What does the starting design look like, and how does it sit on its target? The target is a zinc finger CGNR domain-containing protein from Actinomycetes, possibly one domain of it.

Target sequence: MSFAFVSGDLALDFLGTLKWRDGDQEELLSSPRDLASWALQAGVMTEPPRLSAAQFTALVELRESVYRLVKGTLAGSGWPEEDLRRVNSYADAPAPSFTLTDTGVRRHGTARSLGGEIARAAAELLSRRDELVIRECGRDDCTRIFIDRSRTGNRRWCDMEECGNRIKAAQYRARRRAQ

The starting binder is a 94-residue minibinder.

Starting binder sequence: MKEEELIKELRRQGKSISKIQDEAAGGKVSEIGKLFKDFANSVRSAKEAKELLKEILEKIKKSDEDEELKEHGFINLDVLFAKVKKFEKEKRRQ

In silico complex, binder last:
Amino acid sequence: MSFAFVSGDLALDFLGTLKWRDGDQEELLSSPRDLASWALQAGVMTEPPRLSAAQFTALVELRESVYRLVKGTLAGSGWPEEDLRRVNSYADAPAPSFTLTDTGVRRHGTARSLGGEIARAAAELLSRRDELVIRECGRDDCTRIFIDRSRTGNRRWCDMEECGNRIKAAQYRARRRAQ
Amino acid sequence: MKEEELIKELRRQGKSISKIQDEAAGGKVSEIGKLFKDFANSVRSAKEAKELLKEILEKIKKSDEDEELKEHGFINLDVLFAKVKKFEKEKRRQ
């Protein structure tokens, strides 16, 4: 199992853990272990947090609340009050603890501090939407959302290798067959 | 990222993981922690890192250490694999 960190934002990367949302969905967070692994790979923590089944379920619900808030923002619609309340509840959580060691900074925390980091990233993203170019992937079946920080300001795909190049390769093959 | 930079980071992180693994074992030397320490001391290339990490995966599966220590080991191993995979992906694009 492989997480992609291509969205340019912690909260958006978290949304990407559910792939192909409009089709045959692929849930990358099948267990508390998967979420603990994500937290380390994302750089939120350096030690696996302990996650109960209930805490895991709640954090997956947070992911979906953030997704609905971002989609509402892109569509110009309102934010469901329950989703906003869930994000604000987590955003009040303490940050992970930091310990400087001879091998670097160790970060550790709880399910709440993990949710807090995600919720704070989401709040910052949503509060600054007019300063950012937030896009959905240009590939029809991909539902990943990313921040376009490209030099030209016209990045269309969440990941060139998985989405951009596959479209270009398919178009090239179709043109050659039509000849 | 240059391969030299990847190797330095893998070494640093392998040593950090070894310490965390020992602490999770109550301060005792963890069998799984030793695997990450040995990895950190021996890795010299991205290809070698990938091979060593696959060997560590199989050793964790067979370990008699308690389930929580094995769980930590699998999670930490995933982090190292992800770094190597990211380097390989970026190398293909250049």
């Amino acid at each position: 199992m492989s997480f992609a960190f291509v969205s340019g934002d912690l909260a958006l990367d978290f949304l990407g853990t559910l792939k192909w949302r409009d089709g045959d969905q692929e849930e990358l967070l099948s267990s508390p272990r998967d979420l603990a692994s994500w937290a380390l790979q994302a750089g939120v923590m350096t030690e696996p947090p302990r996650l109960s089944a209930a805490q895991f379920t709640a954090l997956v619900e947070l992911r979906e609340s953030v997704y609905r808030l971002v989609k509402g923002t892109l569509a110009g619609s309102g934010w469901p009050e329950e989703d906003l309340r869930r994000v604000n509840s987590y955003a009040d959580a303490p940050a992970p603890s930091f310990t400087l060691t001879d091998t670097g900074v160790r970060r550790h925390g709880t399910a709440r501090s993990l949710g807090g980091e995600i919720a704070r990233a989401a709040a910052e993203l949503l509060s600054r939407r007019d300063e950012l170019v937030i896009r959905e992937c240009g590939r029809d079946d991909c539902t990943r959302i990313f921040i376009d920080r490209s030099r030209t300001g016209n990045r269309r795909w969440c990941d060139m290798e998985e989405c951009g190049n596959r479209i270009k390769a398919a178009q090239y093959r179709a043109r050659r067959r039509a000849q | 990222m240059k391969e030299e930079e990847l190797i330095k980071e893998l070494r640093r992180q392998g040593k950090s993981i070894s310490k965390i693994q020992d602490e999770a074992a109550g301060g005792k030397v963890s069998e799984i922690g030793k695997l990450f320490k040995d990895f950190a001391n021996s890795v010299r290339s991205a290809k070698e890192a990938k091979e060593l990490l696959k060997e560590i995966l199989e050793k964790i599966k067979k370990s008699d250490e308690d389930e929580e220590l094995k769980e930590h080991g699998f999670i930490n191993l995933d982090v190292l694999f992800a770094k190597v995979k990211k380097f390989e992906k970026e190398k293909r694009r250049q």

Two of the binder's helices, 1 and 4, make the modelled contacts. Helix 4 runs along a target helix bearing Arg33, Ala36, Ser37, Leu40 and Gln41. On it, Ile75 packs on Arg33, Ala36, Ser37 and the loop residue Pro48, while Glu68 and Glu71 form salt bridges with the target's Arg50 and Arg33. Near the end of the helix, Lys89 and Arg93 pair with the target's Asp159. Helix 1 lies by other loops: Arg12 hydrogen-bonds to the backbone of the target's Thr103, Lys19 pairs with Asp102, and Glu23 pairs with Arg106.

How should the word "binding" be read here? Every structure and every effect on binding described below is a computed prediction, not a measurement. In each trial, the parent is the best design so far.

## Trial 1: V79L

Val79 sits on the binder's helix 4 and packs on the target's Leu40. The mutation V79L keeps the side chain hydrophobic but makes it larger. Does the variant retain, exceed, or fall short of the parent's predicted binding?

It exceeds it, so V79L is carried forward in the new parent. In the model, Leu79 still packs on the target's Leu40 and now reaches Gln41 as well. The likely reason is size: a larger hydrophobic side chain covers more of the target surface here.

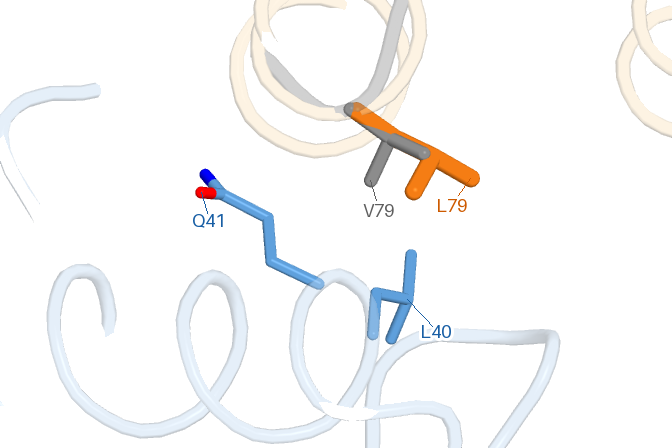
Close-up of V79L, with the old side chain in gray, the new one in orange and the target's Leu40 and Gln41 in blue. These views use one predicted model apiece and draw its polar contacts as dashes; only those that persist from model to model count as bonds in the text.

## Trial 2: E48D

Glu48 is on the binder's helix 3, away from the two contacting helices, and makes no steady contact with the target. E48D keeps the negative charge on a shorter side chain. Would this mutation leave the binder binding the target any differently from the parent?

Yes, more weakly, according to the prediction, and the parent stays as it was. Asp48 has no steady target contact either. The model does lose a hydrogen bond elsewhere, between the binder's Asp78 and the target's Ser37. That loss may contribute, but the contacts don't show how a change at position 48 would cause it.

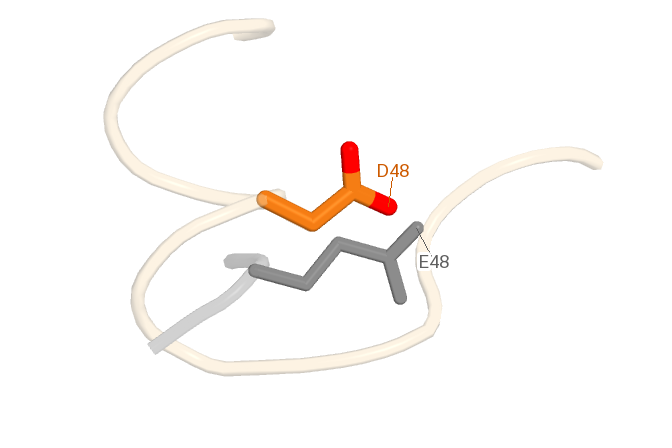
Close-up of E48D, with no target residue close enough to be drawn.

## Trial 3: I20Y

Ile20, on helix 1, packs on the target's Glu47. I20Y replaces a compact hydrophobic side chain with a large aromatic one that carries a hydroxyl group. Does the mutation weaken predicted binding?

Yes, by a wide margin, and the parent is kept. The prediction no longer settles on a reliable placement for the binder, so no new contacts can be read for Tyr20. One plausible inference is that the bulkier ring does not fit where isoleucine did.

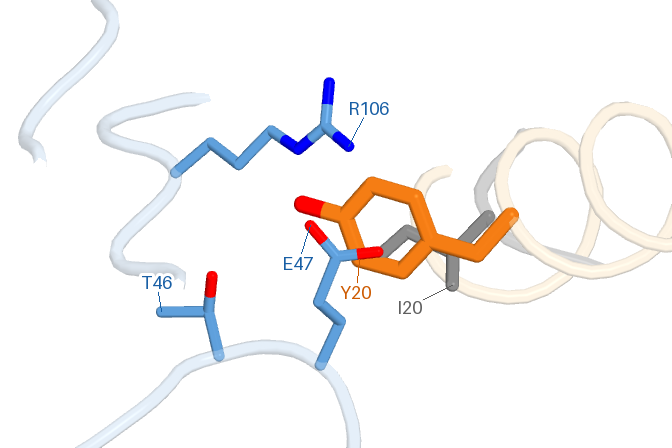
Close-up of I20Y, with the target's Thr46, Glu47 and Arg106 drawn.

## Trial 4: A82L

Ala82 is a small residue on helix 4, one turn beyond position 79, and it packs on the target's Gln41. A82L adds considerable hydrophobic bulk. Does the variant retain, exceed, or fall short of the parent's predicted binding?

It falls far short, and Ala82 remains in the parent. The modelled complex loses its dependable arrangement, leaving no trustworthy contacts for Leu82. Size is the likely problem: the space beside Gln41 may suit alanine but not a much larger side chain.

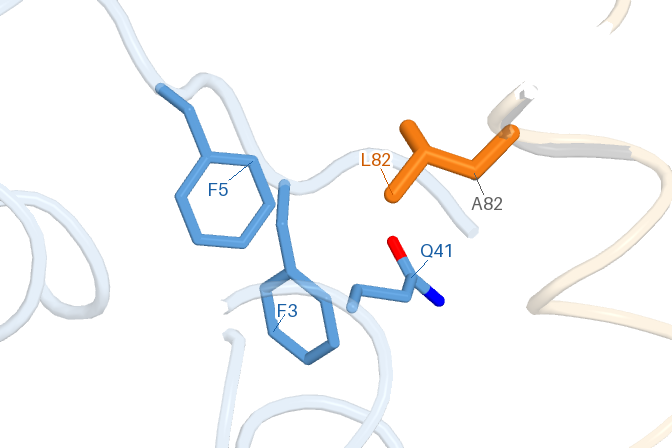
Close-up of A82L, laid onto the earlier design's pose, with the target's Phe3, Phe5 and Gln41 drawn.

## Trial 5: L79D

Position 79 comes up again, now as Leu79, which packs on the target's Leu40 and Gln41. L79D puts a negative charge in place of that hydrophobic side chain. Would the mutated binder be expected to bind any differently from the parent?

Yes, much more weakly, so Leu79 stays. The prediction gives no dependable pose from which to read Asp79's contacts. A charged side chain is a poor partner for the hydrophobic Leu40, which probably accounts for at least part of the drop.

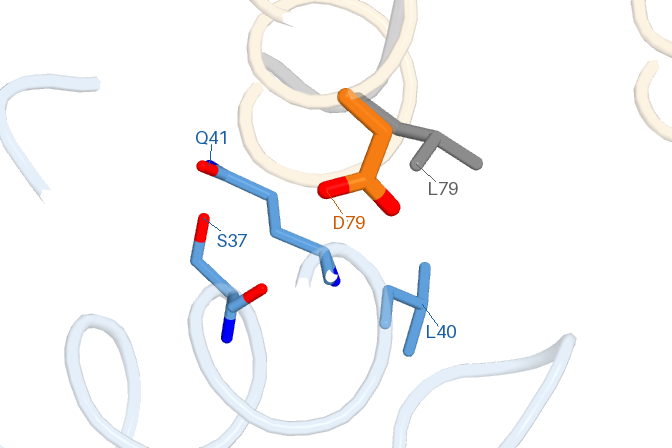
Close-up of L79D, laid onto the earlier design's pose, with the target's Ser37, Leu40 and Gln41 drawn.

## Trial 6: H72R

His72, on helix 4, packs on the target's Pro48. H72R brings in a longer side chain with a full positive charge. Does this mutation weaken predicted binding?

No, it strengthens it, and H72R joins V79L in the parent. Arg72 still packs on the target's Pro48. Elsewhere, the binder's Ile20 gains packing on the target's Arg106, and the binder's Glu23 no longer sits close to the like-charged Glu47 of the target. A reasonable inference is that a positive charge suits the neighborhood of the acidic Glu47, although the model of this variant shows no settled salt bridge between them.

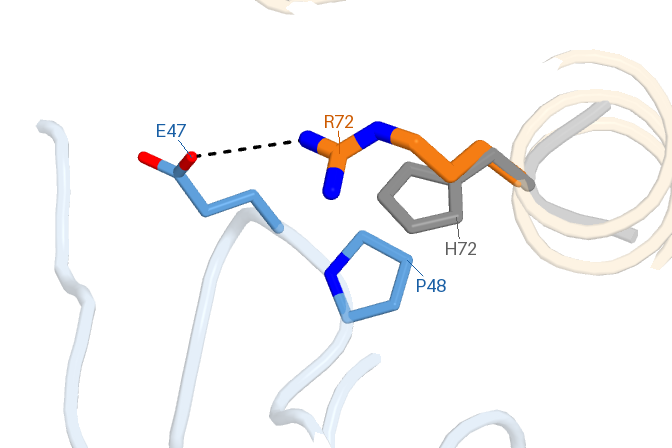
Close-up of H72R, with the target's Glu47 and Pro48 drawn.

## Trial 7: S16A

Ser16, on helix 1, only grazes the target's Thr103. S16A removes its hydroxyl group and leaves a small, nonpolar side chain. Does the variant retain, exceed, or fall short of the parent's predicted binding?

It retains it, with about the same predicted strength, and the parent is unchanged. Ala16 makes the same marginal contact with Thr103. The hydroxyl group had no clear partner on the target, so losing it probably costs little.

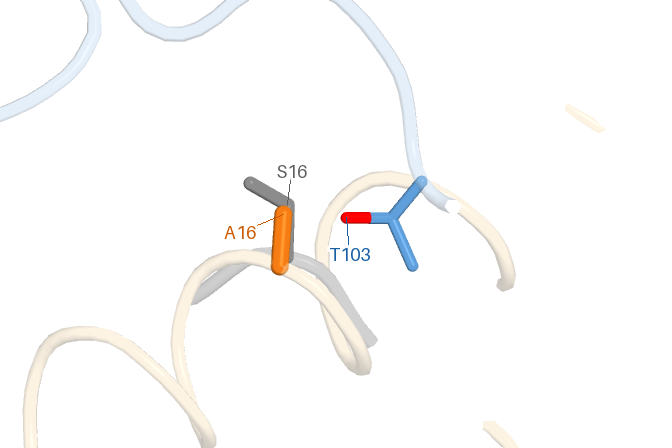
Close-up of S16A, with the target's Thr103 drawn.

## Trial 8: L79K

Leu79 still packs on the target's Leu40 and Gln41 in the current parent. L79K substitutes a long side chain with a positive charge. Would that leave the binder binding any differently from the parent?

Yes, far more weakly by the model's estimate, and leucine is kept. Again the complex has no well-defined placement, so Lys79's contacts cannot be described. Together with L79D, this suggests that charge of either sign is unwelcome beside Leu40.

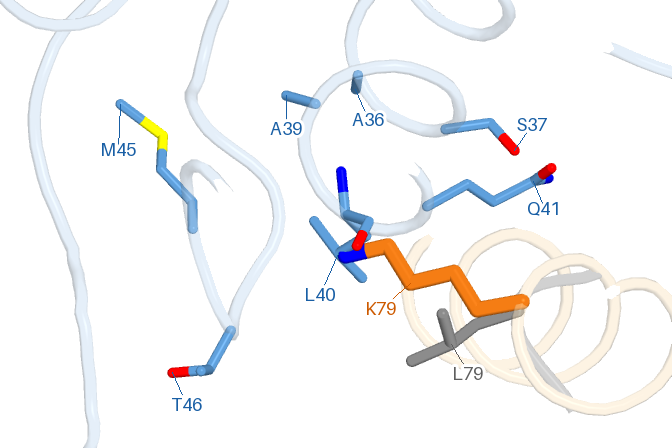
Close-up of L79K, laid onto the earlier design's pose, with the target's Ala36, Ser37, Ala39, Leu40, Gln41, Met45 and Thr46 drawn.

## Trial 9: K19R

Lys19, on helix 1, forms a salt bridge with the target's Asp102. K19R exchanges one positively charged side chain for another. Does the mutation weaken predicted binding?

No, binding looks unaffected, and the parent keeps its lysine. Arg19 forms the same salt bridge with Asp102. The shared positive charge is the likely reason the two residues are interchangeable here.

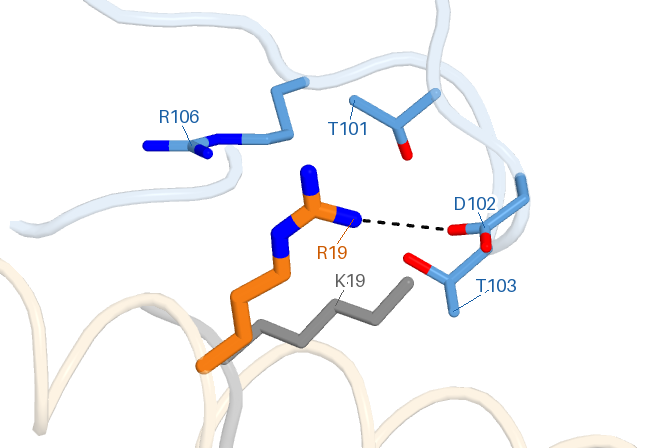
Close-up of K19R, with the target's Thr101, Asp102, Thr103 and Arg106 drawn.

## Trial 10: I75L

Ile75 lies in the middle of the helix 4 contact, packing on the target's Arg33, Ala36, Ser37 and Pro48. I75L rearranges the hydrophobic side chain without changing its overall size. Does the variant retain, exceed, or fall short of the parent's predicted binding?

It retains it, roughly, and isoleucine stays in the parent. Leu75 keeps its packing on Arg33, Ser37 and Pro48 but not on Ala36. The binder's Arg72 also stops packing on Pro48, and its Phe74 on Arg33. The contacts alone would suggest a loss, so they do not explain the level result; similar hydrophobic character may be what preserves it.

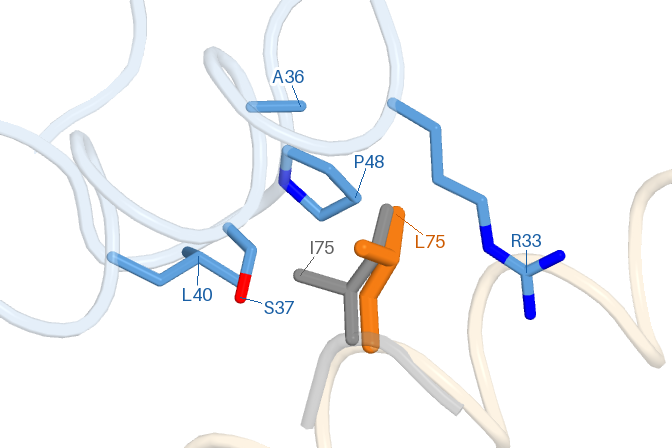
Close-up of I75L, with the target's Arg33, Ala36, Ser37, Leu40 and Pro48 drawn.

## Trial 11: N76Y

Asn76, on helix 4, makes only marginal contact with the target's Leu40 and Thr46. N76Y replaces a small polar side chain with a large aromatic one. Would the mutated binder be predicted to bind any differently from the parent?

Yes, more strongly, and N76Y is carried forward alongside V79L and H72R. Tyr76 packs on the target's Leu40, Glu47 and Pro48. Its broad ring probably makes use of surface that asparagine left largely uncovered.

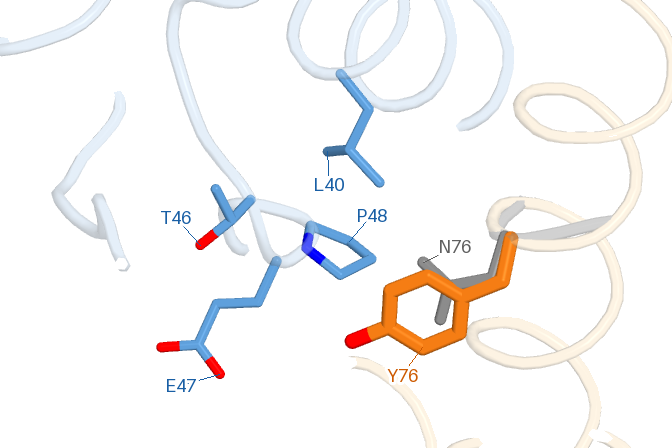
Close-up of N76Y, with the target's Leu40, Thr46, Glu47 and Pro48 drawn.

## Trial 12: D78S

Asp78, on helix 4, forms a hydrogen bond with the target's Ser37. D78S swaps it for a shorter side chain that is still polar but has no charge. Does this weaken predicted binding?

Yes, severely, so Asp78 remains. The model offers no reliable pose, and whether Ser78 could form a similar bond is left open. Serine's shorter reach or its missing negative charge may be to blame; this one variant cannot separate the two.

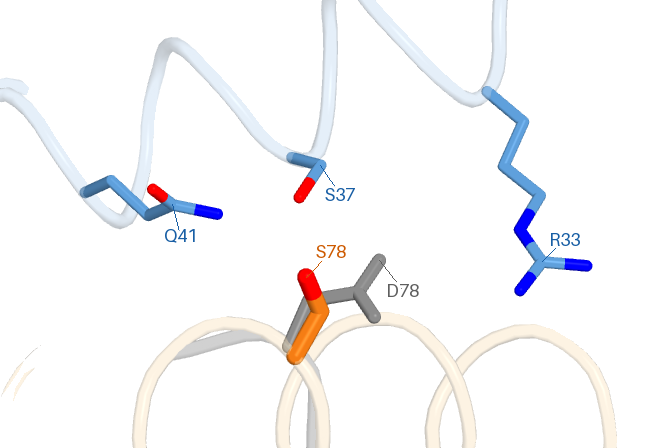
Close-up of D78S, laid onto the earlier design's pose, with the target's Arg33, Ser37 and Gln41 drawn.

## Trial 13: L79H

Leu79 holds its packing on the target's Leu40 and Gln41. L79H introduces a ring that is more polar than leucine. Does the variant retain, exceed, or fall short of the parent's predicted binding?

It falls far short, and Leu79 is retained. No dependable position emerges for the binder, so His79 has no contacts to interpret. As with aspartate and lysine, greater polarity next to Leu40 is the likely difficulty.

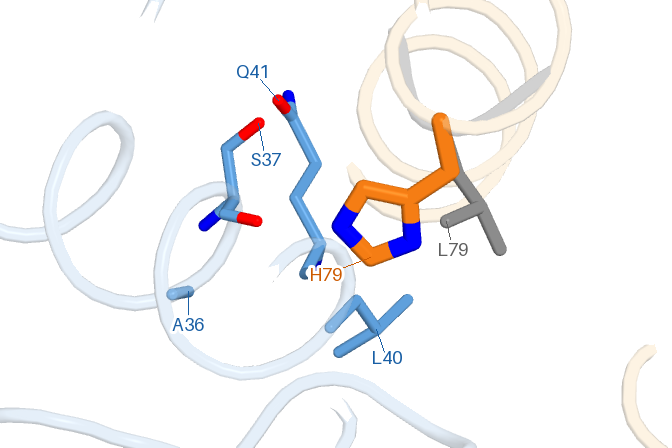
Close-up of L79H, laid onto the earlier design's pose, with the target's Ala36, Ser37, Leu40 and Gln41 drawn.

## Trial 14: A82K

Ala82 packs on the target's Gln41. A82K puts a long, positively charged side chain in its place. Would this leave the binder binding any differently from the parent?

Yes, the prediction is for much weaker binding, and alanine stays. Yet Lys82 appears to gain contacts: a hydrogen bond to the backbone of the target's Phe3, and packing on Phe5 and Gln41. These do not explain the drop. Since A82L also fares badly, excess size at this position is a plausible common cause.

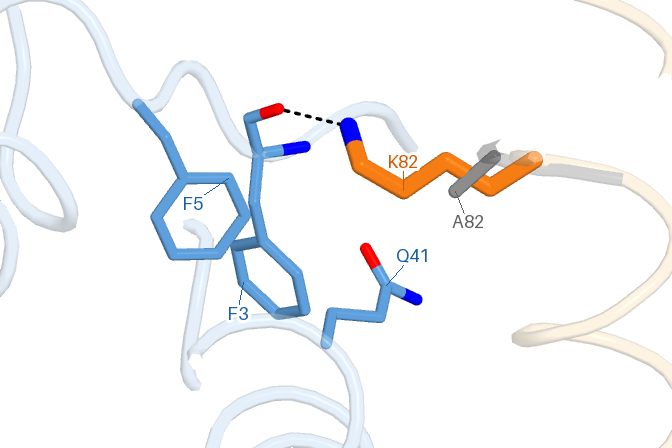
Close-up of A82K, with the target's Phe3, Phe5 and Gln41 drawn.

## Trial 15: R93F

Arg93, near the end of helix 4, forms a salt bridge with the target's Asp159. R93F gives up the positive charge for an aromatic ring. Does the mutation weaken predicted binding?

No, binding looks about the same, and the parent keeps Arg93. Phe93 loses the salt bridge but packs on the target's Met160 and Glu161. The new packing may offset the lost charge pairing.

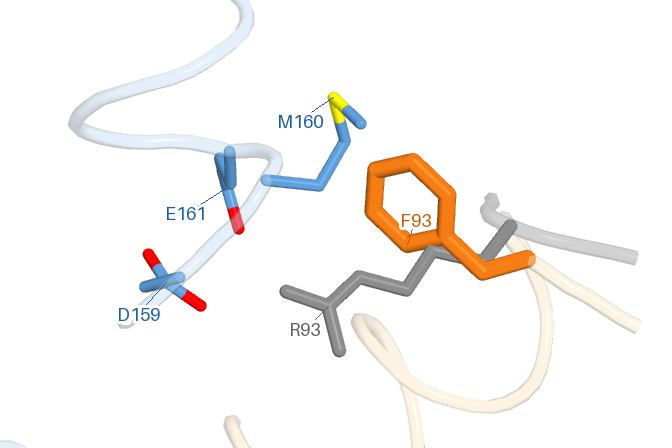
Close-up of R93F, with the target's Asp159, Met160 and Glu161 drawn.

## Trial 16: R72I

Arg72, the residue introduced by H72R, now forms a salt bridge with the target's Glu47 and packs on Pro48. R72I keeps a hydrophobic side chain there but removes the charge. Does the variant retain, exceed, or fall short of the parent's predicted binding?

It falls far short, and arginine stays. Ile72 still packs on Pro48, and the binder's Tyr76 gains a hydrogen bond to the backbone of the target's Thr46. Neither makes up the difference, which points to the lost pairing with Glu47 as the likely cause.

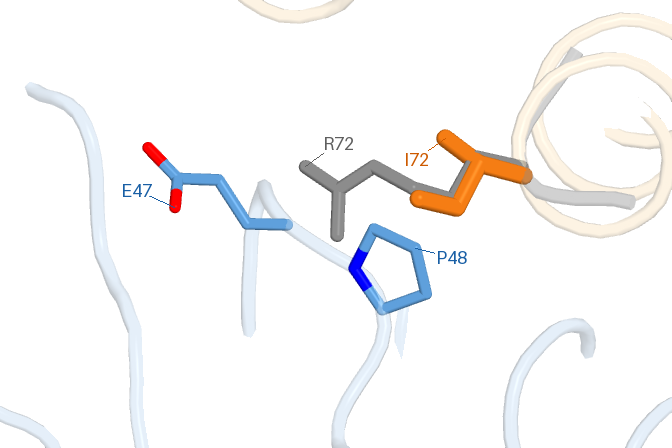
Close-up of R72I, with the target's Glu47 and Pro48 drawn.

## Which design comes out best?

The best design is the parent from trial 11, which combines V79L, H72R and N76Y. It is predicted to bind far better than the starting design, and its modelled interface is confident.

Final binder sequence: MKEEELIKELRRQGKSISKIQDEAAGGKVSEIGKLFKDFANSVRSAKEAKELLKEILEKIKKSDEDEELKERGFIYLDLLFAKVKKFEKEKRRQ

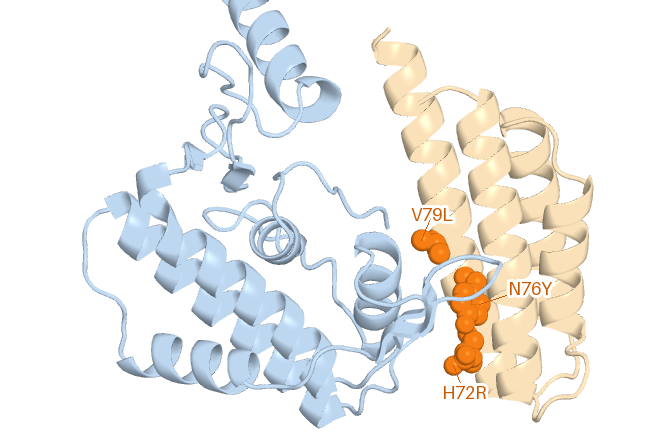
The whole final complex, with the target in pale blue, the binder in pale orange and the side chains that differ from the start as orange spheres.

## What does this target want from a binder?

Which positions carry the interface? The predictions favor a helix 4 that sets a hydrophobic side chain against the target's Leu40 and Gln41. Leucine at position 79 does better than valine, while aspartate, lysine and histidine all do far worse. Position 76 favors a broad aromatic residue, tyrosine, over asparagine. At position 75, isoleucine and leucine serve about equally well.

Where does charge help? Position 72 favors arginine, which can meet the target's Glu47 while packing on Pro48; histidine is weaker, and isoleucine far weaker than arginine. Position 19 accepts either lysine or arginine opposite Asp102. Position 78 favors aspartate near Ser37 over serine, though why is less certain. At position 93, a positive charge near Asp159 is not essential, since phenylalanine does about as well.

What is best avoided? The predictions speak against large side chains at position 82, where both leucine and lysine do far worse than alanine, and against tyrosine in place of isoleucine at position 20. Position 16 tolerates either serine or alanine. Position 48 is a caution: shortening glutamate to aspartate lowers predicted binding although neither residue steadily touches the target. And as A82K shows, extra contacts in a model do not guarantee stronger predicted binding.